Designing a minibinder for a nuclear transport factor 2 family protein

How can a small protein grip a surface where charged side chains, hydrophobic patches and exposed backbone lie side by side? Nonpolar groups need covering, while any polar group stripped of water needs a new partner. This is the problem posed by the helices and strands of our target, a nuclear transport factor 2 family protein from Ferruginibacter.

Target sequence: MLILLIVLFAGTNVQAQKVNKDIRTIERLELDWHNAYVSHDINLISGVLADDFINLGRTGGRNNRQQTLENFRKDSSLYEYCTPYDFEYRIYKNTVIVLCKSKEKGVANGIPFSANYFSQDIFIKERGKWKCVLASVGKIPEKK

The starting binder, 83 residues long: MTVTEPFEVEAPASAQPRSDRYGLSAIATLGDDEIVGVHLRRDPDDPNRFRGILITDDGVQEVDAVVIDDDDPDWVLLRATPR

This is the structural model for those sequences.
Amino acid sequence: MLILLIVLFAGTNVQAQKVNKDIRTIERLELDWHNAYVSHDINLISGVLADDFINLGRTGGRNNRQQTLENFRKDSSLYEYCTPYDFEYRIYKNTVIVLCKSKEKGVANGIPFSANYFSQDIFIKERGKWKCVLASVGKIPEKK
Amino acid sequence: MTVTEPFEVEAPASAQPRSDRYGLSAIATLGDDEIVGVHLRRDPDDPNRFRGILITDDGVQEVDAVVIDDDDPDWVLLRATPR
């Protein structure tokens, strides 16, 4: 694909392309993560999480990578959708913090559910690969 | 906010093979840098067409979508049209 830019400074174009590529990769990882729940595909989520990943739960619990993947395997939810939106990226050298919202709807054990969340996901680049090292999720109250 | 104009969506190619069974989620950037969510399910009668929703802070809207470029190994490009 030819990238057509009106660029007055060639050096800034190279740096913009590098940042674009990293953000593109992280966007893909976030989508893979959410689509893992939709399709029940552990390969999509296992590739996102770092070896030392920690998830901070809504009730103050902490799950490491192994516990997160085990909970994923046991999850009986059937998602109508599980979809992120409203992304903001905070970019540091080898670290990106993703702030986003998500909306889900589905059925678990015959019981319908729907919820809105906000999340903070911290990605670190190690040995040329981006992985999530920390995630935190809060529930957004529903409007009446 | 109500989205009325068609927009482009890039979806992970890895999610496409299952999108007739489970659907797929993607995001799209609209005209003033708003990033909306999109959830699409493949039409059982036409493999290049999708039906679904777009998601914003204000709720959900129905959309139709069609594949416009699937040559990239990592991404599929679709055009979504709000109903």

All structures and binding outcomes here are computed, and none comes from an experiment. Mutations are always in the binder, and each variant is made from, and compared with, the best design so far.

1. What does V60I do in strand 5? Prediction: the modelled interface is essentially unchanged. Valine only grazes the target's Y81, whereas isoleucine rests against both Y81 and K103. The extra contact brings no clear benefit, so the starting design stays.

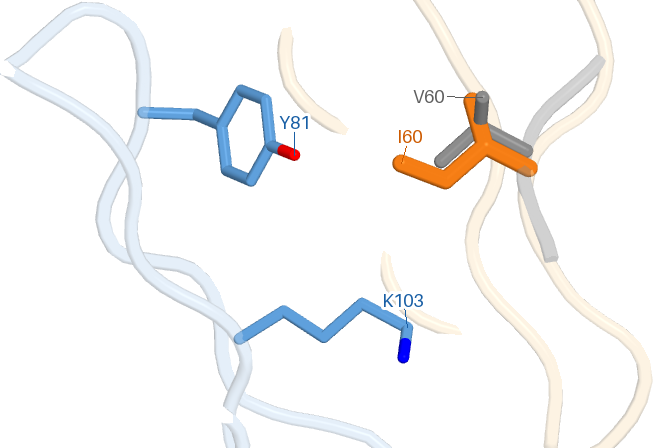
V60I beside target Y81 and K103, with the old side chain gray, the new one orange and target residues blue. Only one of the repeated predictions is pictured each time, with dashes for its possible hydrogen bonds; the text follows the consensus of the predictions, so the two can differ.

2. How does H39L fare in strand 3? Prediction: the modelled interface deteriorates sharply. Histidine lies against target V38 and Y81 and hydrogen-bonds to the backbone of E80. Leucine cannot make that bond, which may be why the variant has no reliable placement on the target.

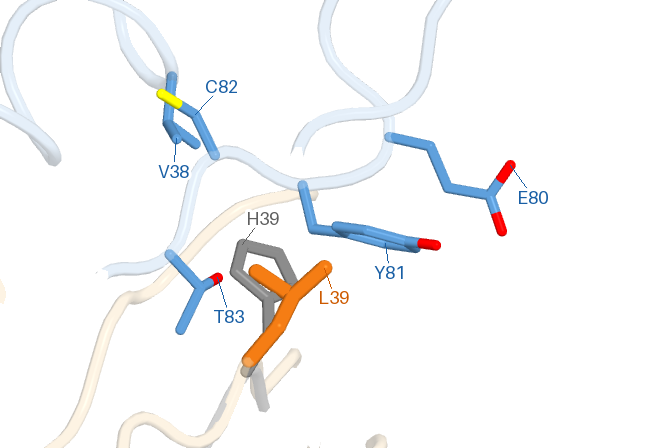
H39L laid onto the earlier pose, with target V38, E80, Y81, C82 and T83.

3. What if D57E lengthens an acidic loop residue? Prediction: the effect is strongly negative. Aspartate forms a salt bridge with target K101 while sitting near the like-charged D86. With glutamate, no dependable complex emerges, suggesting that the exact position of this charge matters.

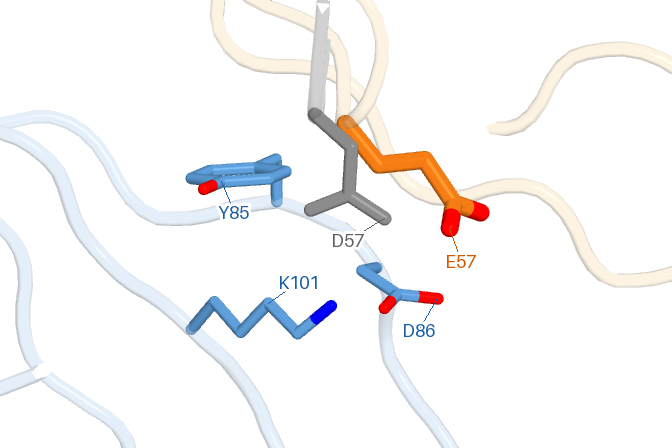
D57E laid onto the earlier pose, with target Y85, D86 and K101.

4. What comes of E10Y/P12L/I53F, in strands 1 and 4? Prediction: the combination is expected to weaken binding. Y10 gives up the salt bridge to target R24, L12 keeps proline's contacts with target R28 and L31, and F53 touches target E80 as well as Y81. The binder's W75 also loses target E27 and R28. The missing salt bridge is a plausible cause, but it is not tested alone.

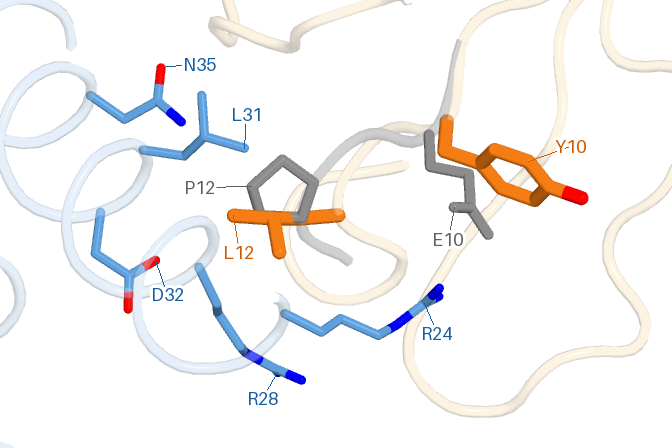
P12L and E10Y near target R24, R28, L31, D32 and N35.

5. What happens when L24R puts a charge in strand 2? Prediction: modelled binding is greatly diminished. Leucine only brushes target N35, yet the arginine variant cannot be placed with confidence. Charge may be unwelcome here, though so faint a contact explains little.

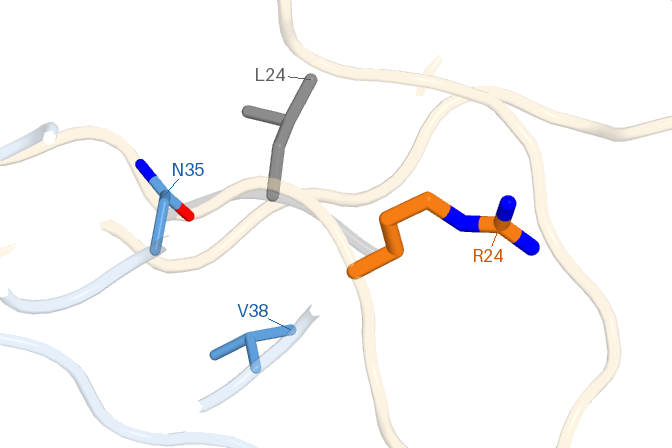
L24R laid onto the earlier pose, with target N35 and V38.

6. What if E10D shortens an acidic residue in strand 1? Prediction: the modelled interface improves greatly. Aspartate keeps the salt bridge to target R24 and now also nestles against that residue. Elsewhere, binder R18 gains a hydrogen bond to the backbone of target H40, and binder V60 meets target Y81. The shorter, less flexible acid may hold the charge pair in a better geometry. E10D is carried forward.

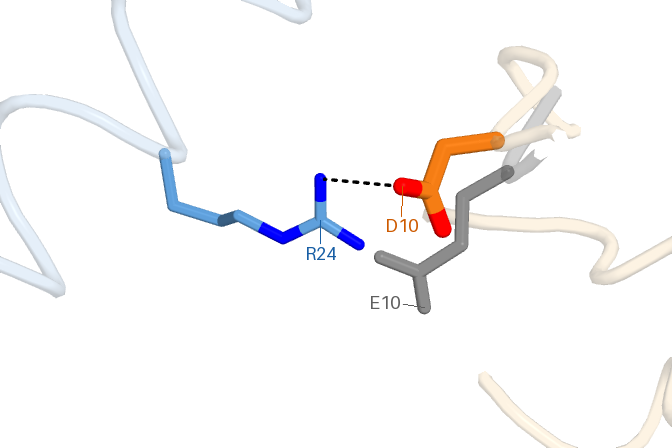
E10D beside target R24.

7. Does the loop mutation Q16H matter? Prediction: the effect is negative. Neither residue holds a lasting contact with the target. Binder R21 gains contact with target S39, but binder P12 leaves target L31, D10 sits less snugly on target R24, and S14 loses its hydrogen bond to target D32. The cost seems indirect, perhaps through the loop's shape.

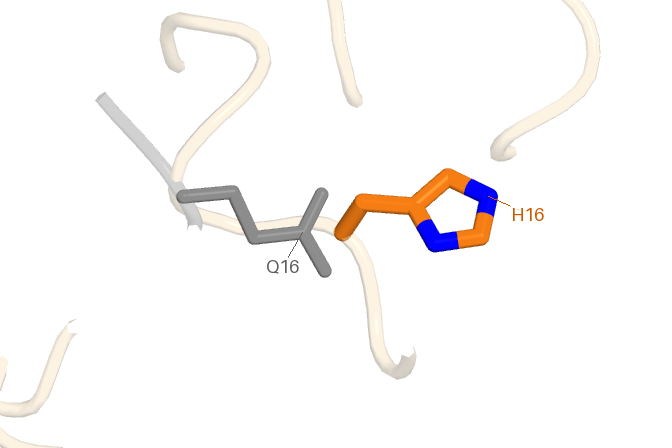
Q16H with the old binder laid onto the new pose and no target residue close enough to draw.

8. How does position 24 respond to L24Y? Prediction: the mutation is expected to weaken binding severely. Tyrosine skims target N35, much as leucine does, so the local contacts offer little explanation. Farther away, binder R18 loses its hydrogen bonds to the backbone of target S39 and H40, and binder D10 loses its close fit against target R24.

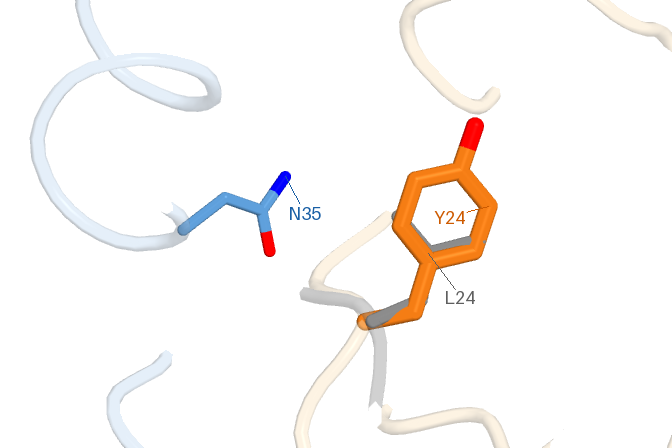
L24Y beside target N35.

9. What follows from V36L/H39R/D57E, in strand 3 and a loop? Prediction: the modelled interface deteriorates markedly. Binder position 36 remains at the fringe. R39 keeps the hydrogen bond to the backbone of target E80 but loses histidine's contacts with V38, Y81 and T83. E57 still bonds to target Y85 but no longer pairs with K101. D57E was damaging alone in variant 3, so the share owed to H39R is uncertain.

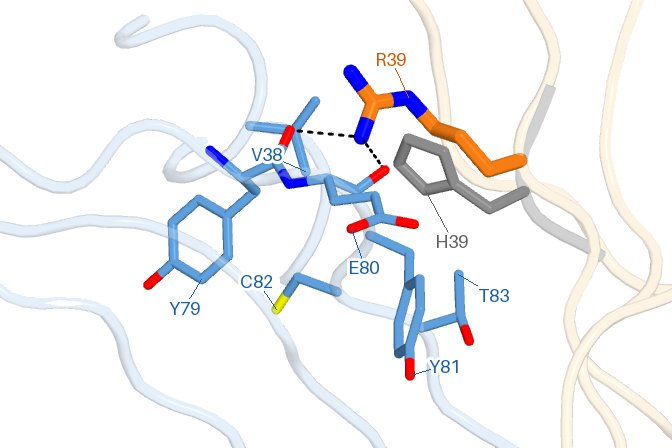
H39R among target V38, Y79, E80, Y81, C82 and T83.

10. What does P12Y bring to strand 1? Prediction: the effect is heavily negative. Proline lies against target L31, while tyrosine instead contacts and hydrogen-bonds to R28. Nearby, binder S14 and A15 lose their respective holds on target D32 and N35. Despite new contacts elsewhere, the large ring appears to spoil the fit along this helix.

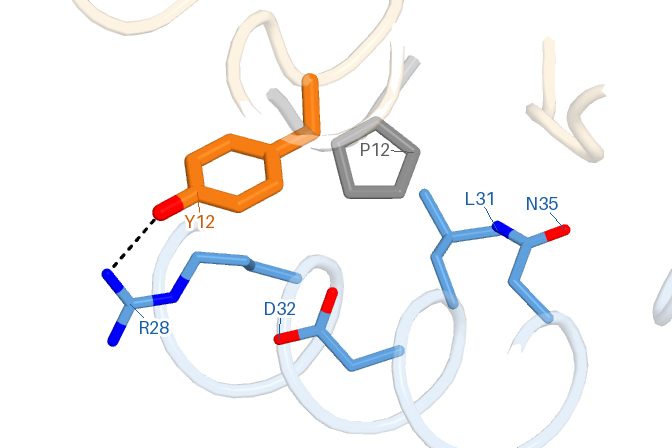
P12Y near target R28, L31, D32 and N35.

11. What difference does the added methyl of G37A make in strand 3? Prediction: it is expected to diminish binding greatly. Glycine sits lightly over target T83, P84 and Y85. Alanine presses on T83, while binder I55 loses target T83 and Y85, and binder D57 loses its hydrogen bond to Y85. The methyl may act as a wedge between closely approaching strands.

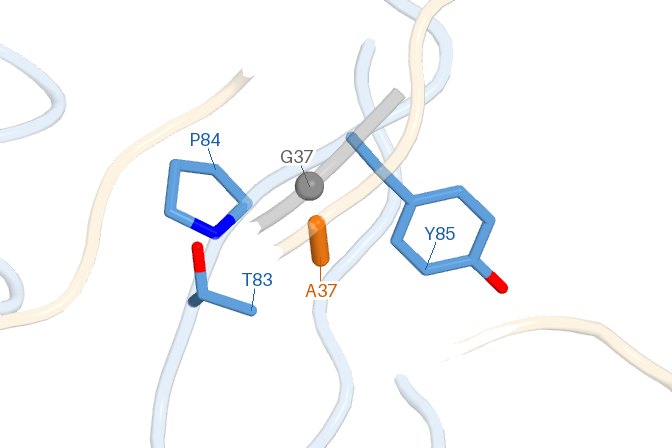
G37A facing target T83, P84 and Y85.

12. Where does P17K/S25A/V60E lead? Prediction: together, these mutations are expected to strengthen binding. Loop position 17 has no stable target contact before or after. In strand 2, A25 keeps its backbone hydrogen bond to target N35, gives up serine's bond to the backbone of target C82, and rests on T83. Binder H39 switches its backbone partner from target E80 to that same C82. In strand 5, E60 adds a hydrogen bond to target Y81, and the backbone of binder T56 gains one to target K103. This rearranged network may explain the gain, though no single mutation can take the credit. All three join E10D in the best design so far.

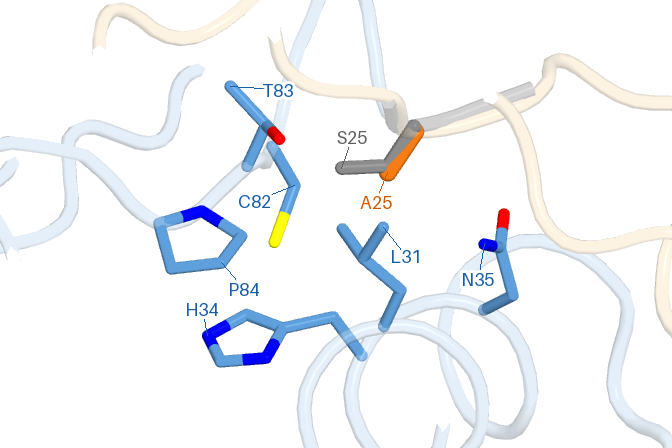
S25A among target L31, H34, N35, C82, T83 and P84.

13. How does Y22L/G37S/D74N fare across two loops and strand 3? Prediction: the modelled interface deteriorates badly. The variant finds no convincing bound arrangement. It removes the ring that covers target V38, S39 and H40, adds a side chain beside target T83, and neutralizes the acid paired with target R28. Any of these could contribute, and G37S echoes G37A.

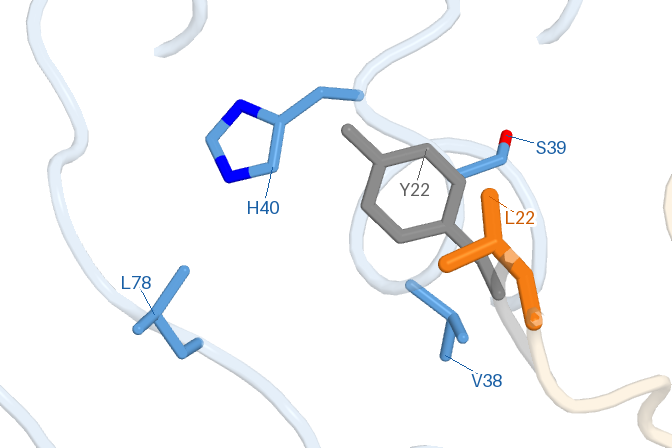
Y22L near target V38, S39, H40 and L78.

14. And R18A/Y22F/A26P, in a loop and strand 2? Prediction: modelled binding is much weaker. The binder shifts on the target. A18 touches target L44 but lacks arginine's hydrogen bonds to the backbone of S39 and H40, and F22 leaves the patch that tyrosine covered. P26 loses alanine's backbone hydrogen bond to target T83, plausibly because proline has no amide hydrogen. These effects cannot be separated.

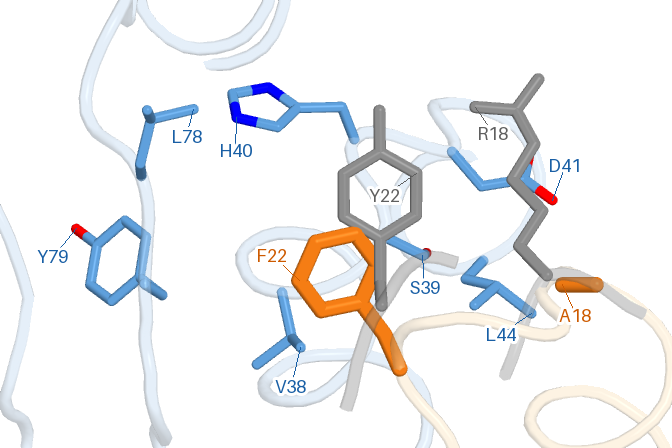
R18A and Y22F with target V38, S39, H40, D41, L44, L78 and Y79.

15. What results from A15L/G37Y/V38D, in a loop and strand 3? Prediction: the effect is large and negative. Originally, binder A15 meets target N35, and binder G37 and V38 lie near target T83. In the variant the binder moves, and none of the new residues keeps a steady contact. Crowding at position 37 would fit the earlier results, although a new charge at position 38 could also disturb the strand.

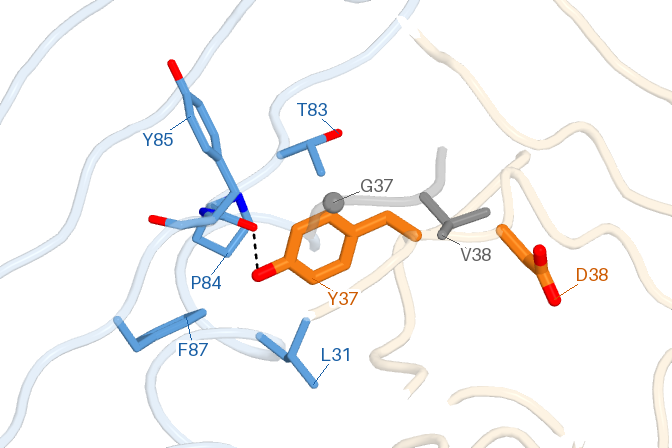
G37Y and V38D with target L31, T83, P84, Y85 and F87.

16. What does L24F do in strand 2? Prediction: modelled binding stays about level, and leucine is retained. Phenylalanine makes only glancing contact with target N35. Elsewhere gains and losses are mixed: binder R18, for example, gains a salt bridge to target D41 but loses its bond to the H40 backbone. Position 24 may therefore tolerate bulk better than the polar groups of arginine and tyrosine, though those were tried in earlier designs.

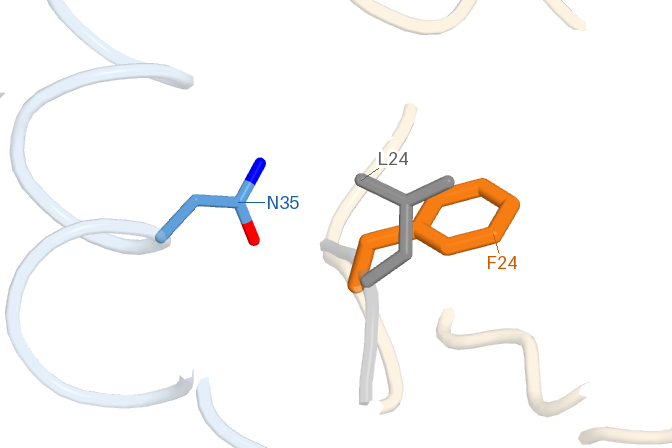
L24F beside target N35.

17. What if I35L moves a side-chain branch in strand 3? Prediction: the modelled interface deteriorates. Both residues form a backbone-to-backbone hydrogen bond with target D86 and lie against F87, so the contacts do not explain the difference. Isoleucine's greater preference for strands is one possible reason.

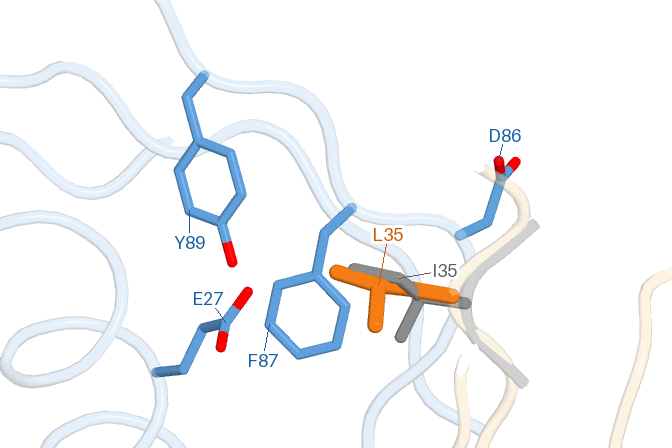
I35L near target E27, D86, F87 and Y89.

The best design overall is variant 12, which carries E10D/P17K/S25A/V60E. Its interface is modelled with confidence, and it is predicted to bind far better than the start.

Final sequence: MTVTEPFEVDAPASAQKRSDRYGLAAIATLGDDEIVGVHLRRDPDDPNRFRGILITDDGEQEVDAVVIDDDDPDWVLLRATPR

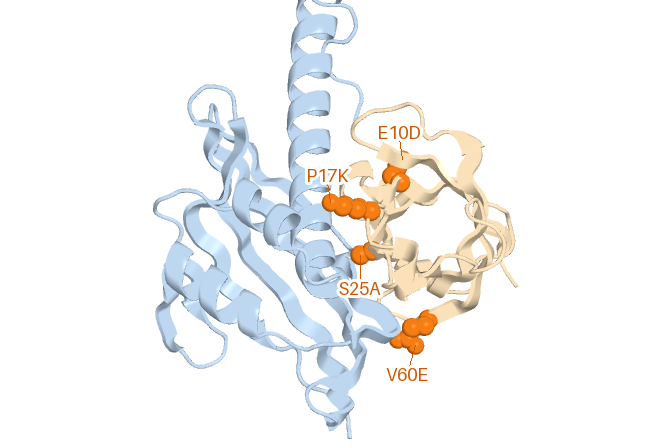
The final complex, with the target pale blue, the binder pale orange and side chains that differ from the start as orange spheres.

What, then, does this target want? Along its helical face, the predictions favor short acids at binder positions 10 and 74, paired with target R24 and R28. Aspartate at 10 is the only gain traced to a single mutation. Binder P12, I27 and W75 supply nonpolar cover around target L31, while binder R18 and Y22 hold the region around target S39 and H40.

Along the target's strands, the predictions favor close approach, with hydrogen bonds from the binder's backbone at positions 26, 35 and 56. They prefer isoleucine at 35, glycine at 37, a histidine at 39 that offers both a ring and a hydrogen bond, and aspartate at 57 for target K101. Binder I53 and I55 cover target Y81. Alanine at 25 and glutamate at 60 are favored as a set with lysine at 17.

The changes to avoid, by these predictions, are a side chain at 37, a longer acid at 57, a large ring at 12 and polar or charged groups at 24. At this site, keeping a residue's charge or size does not guarantee the same modelled fit.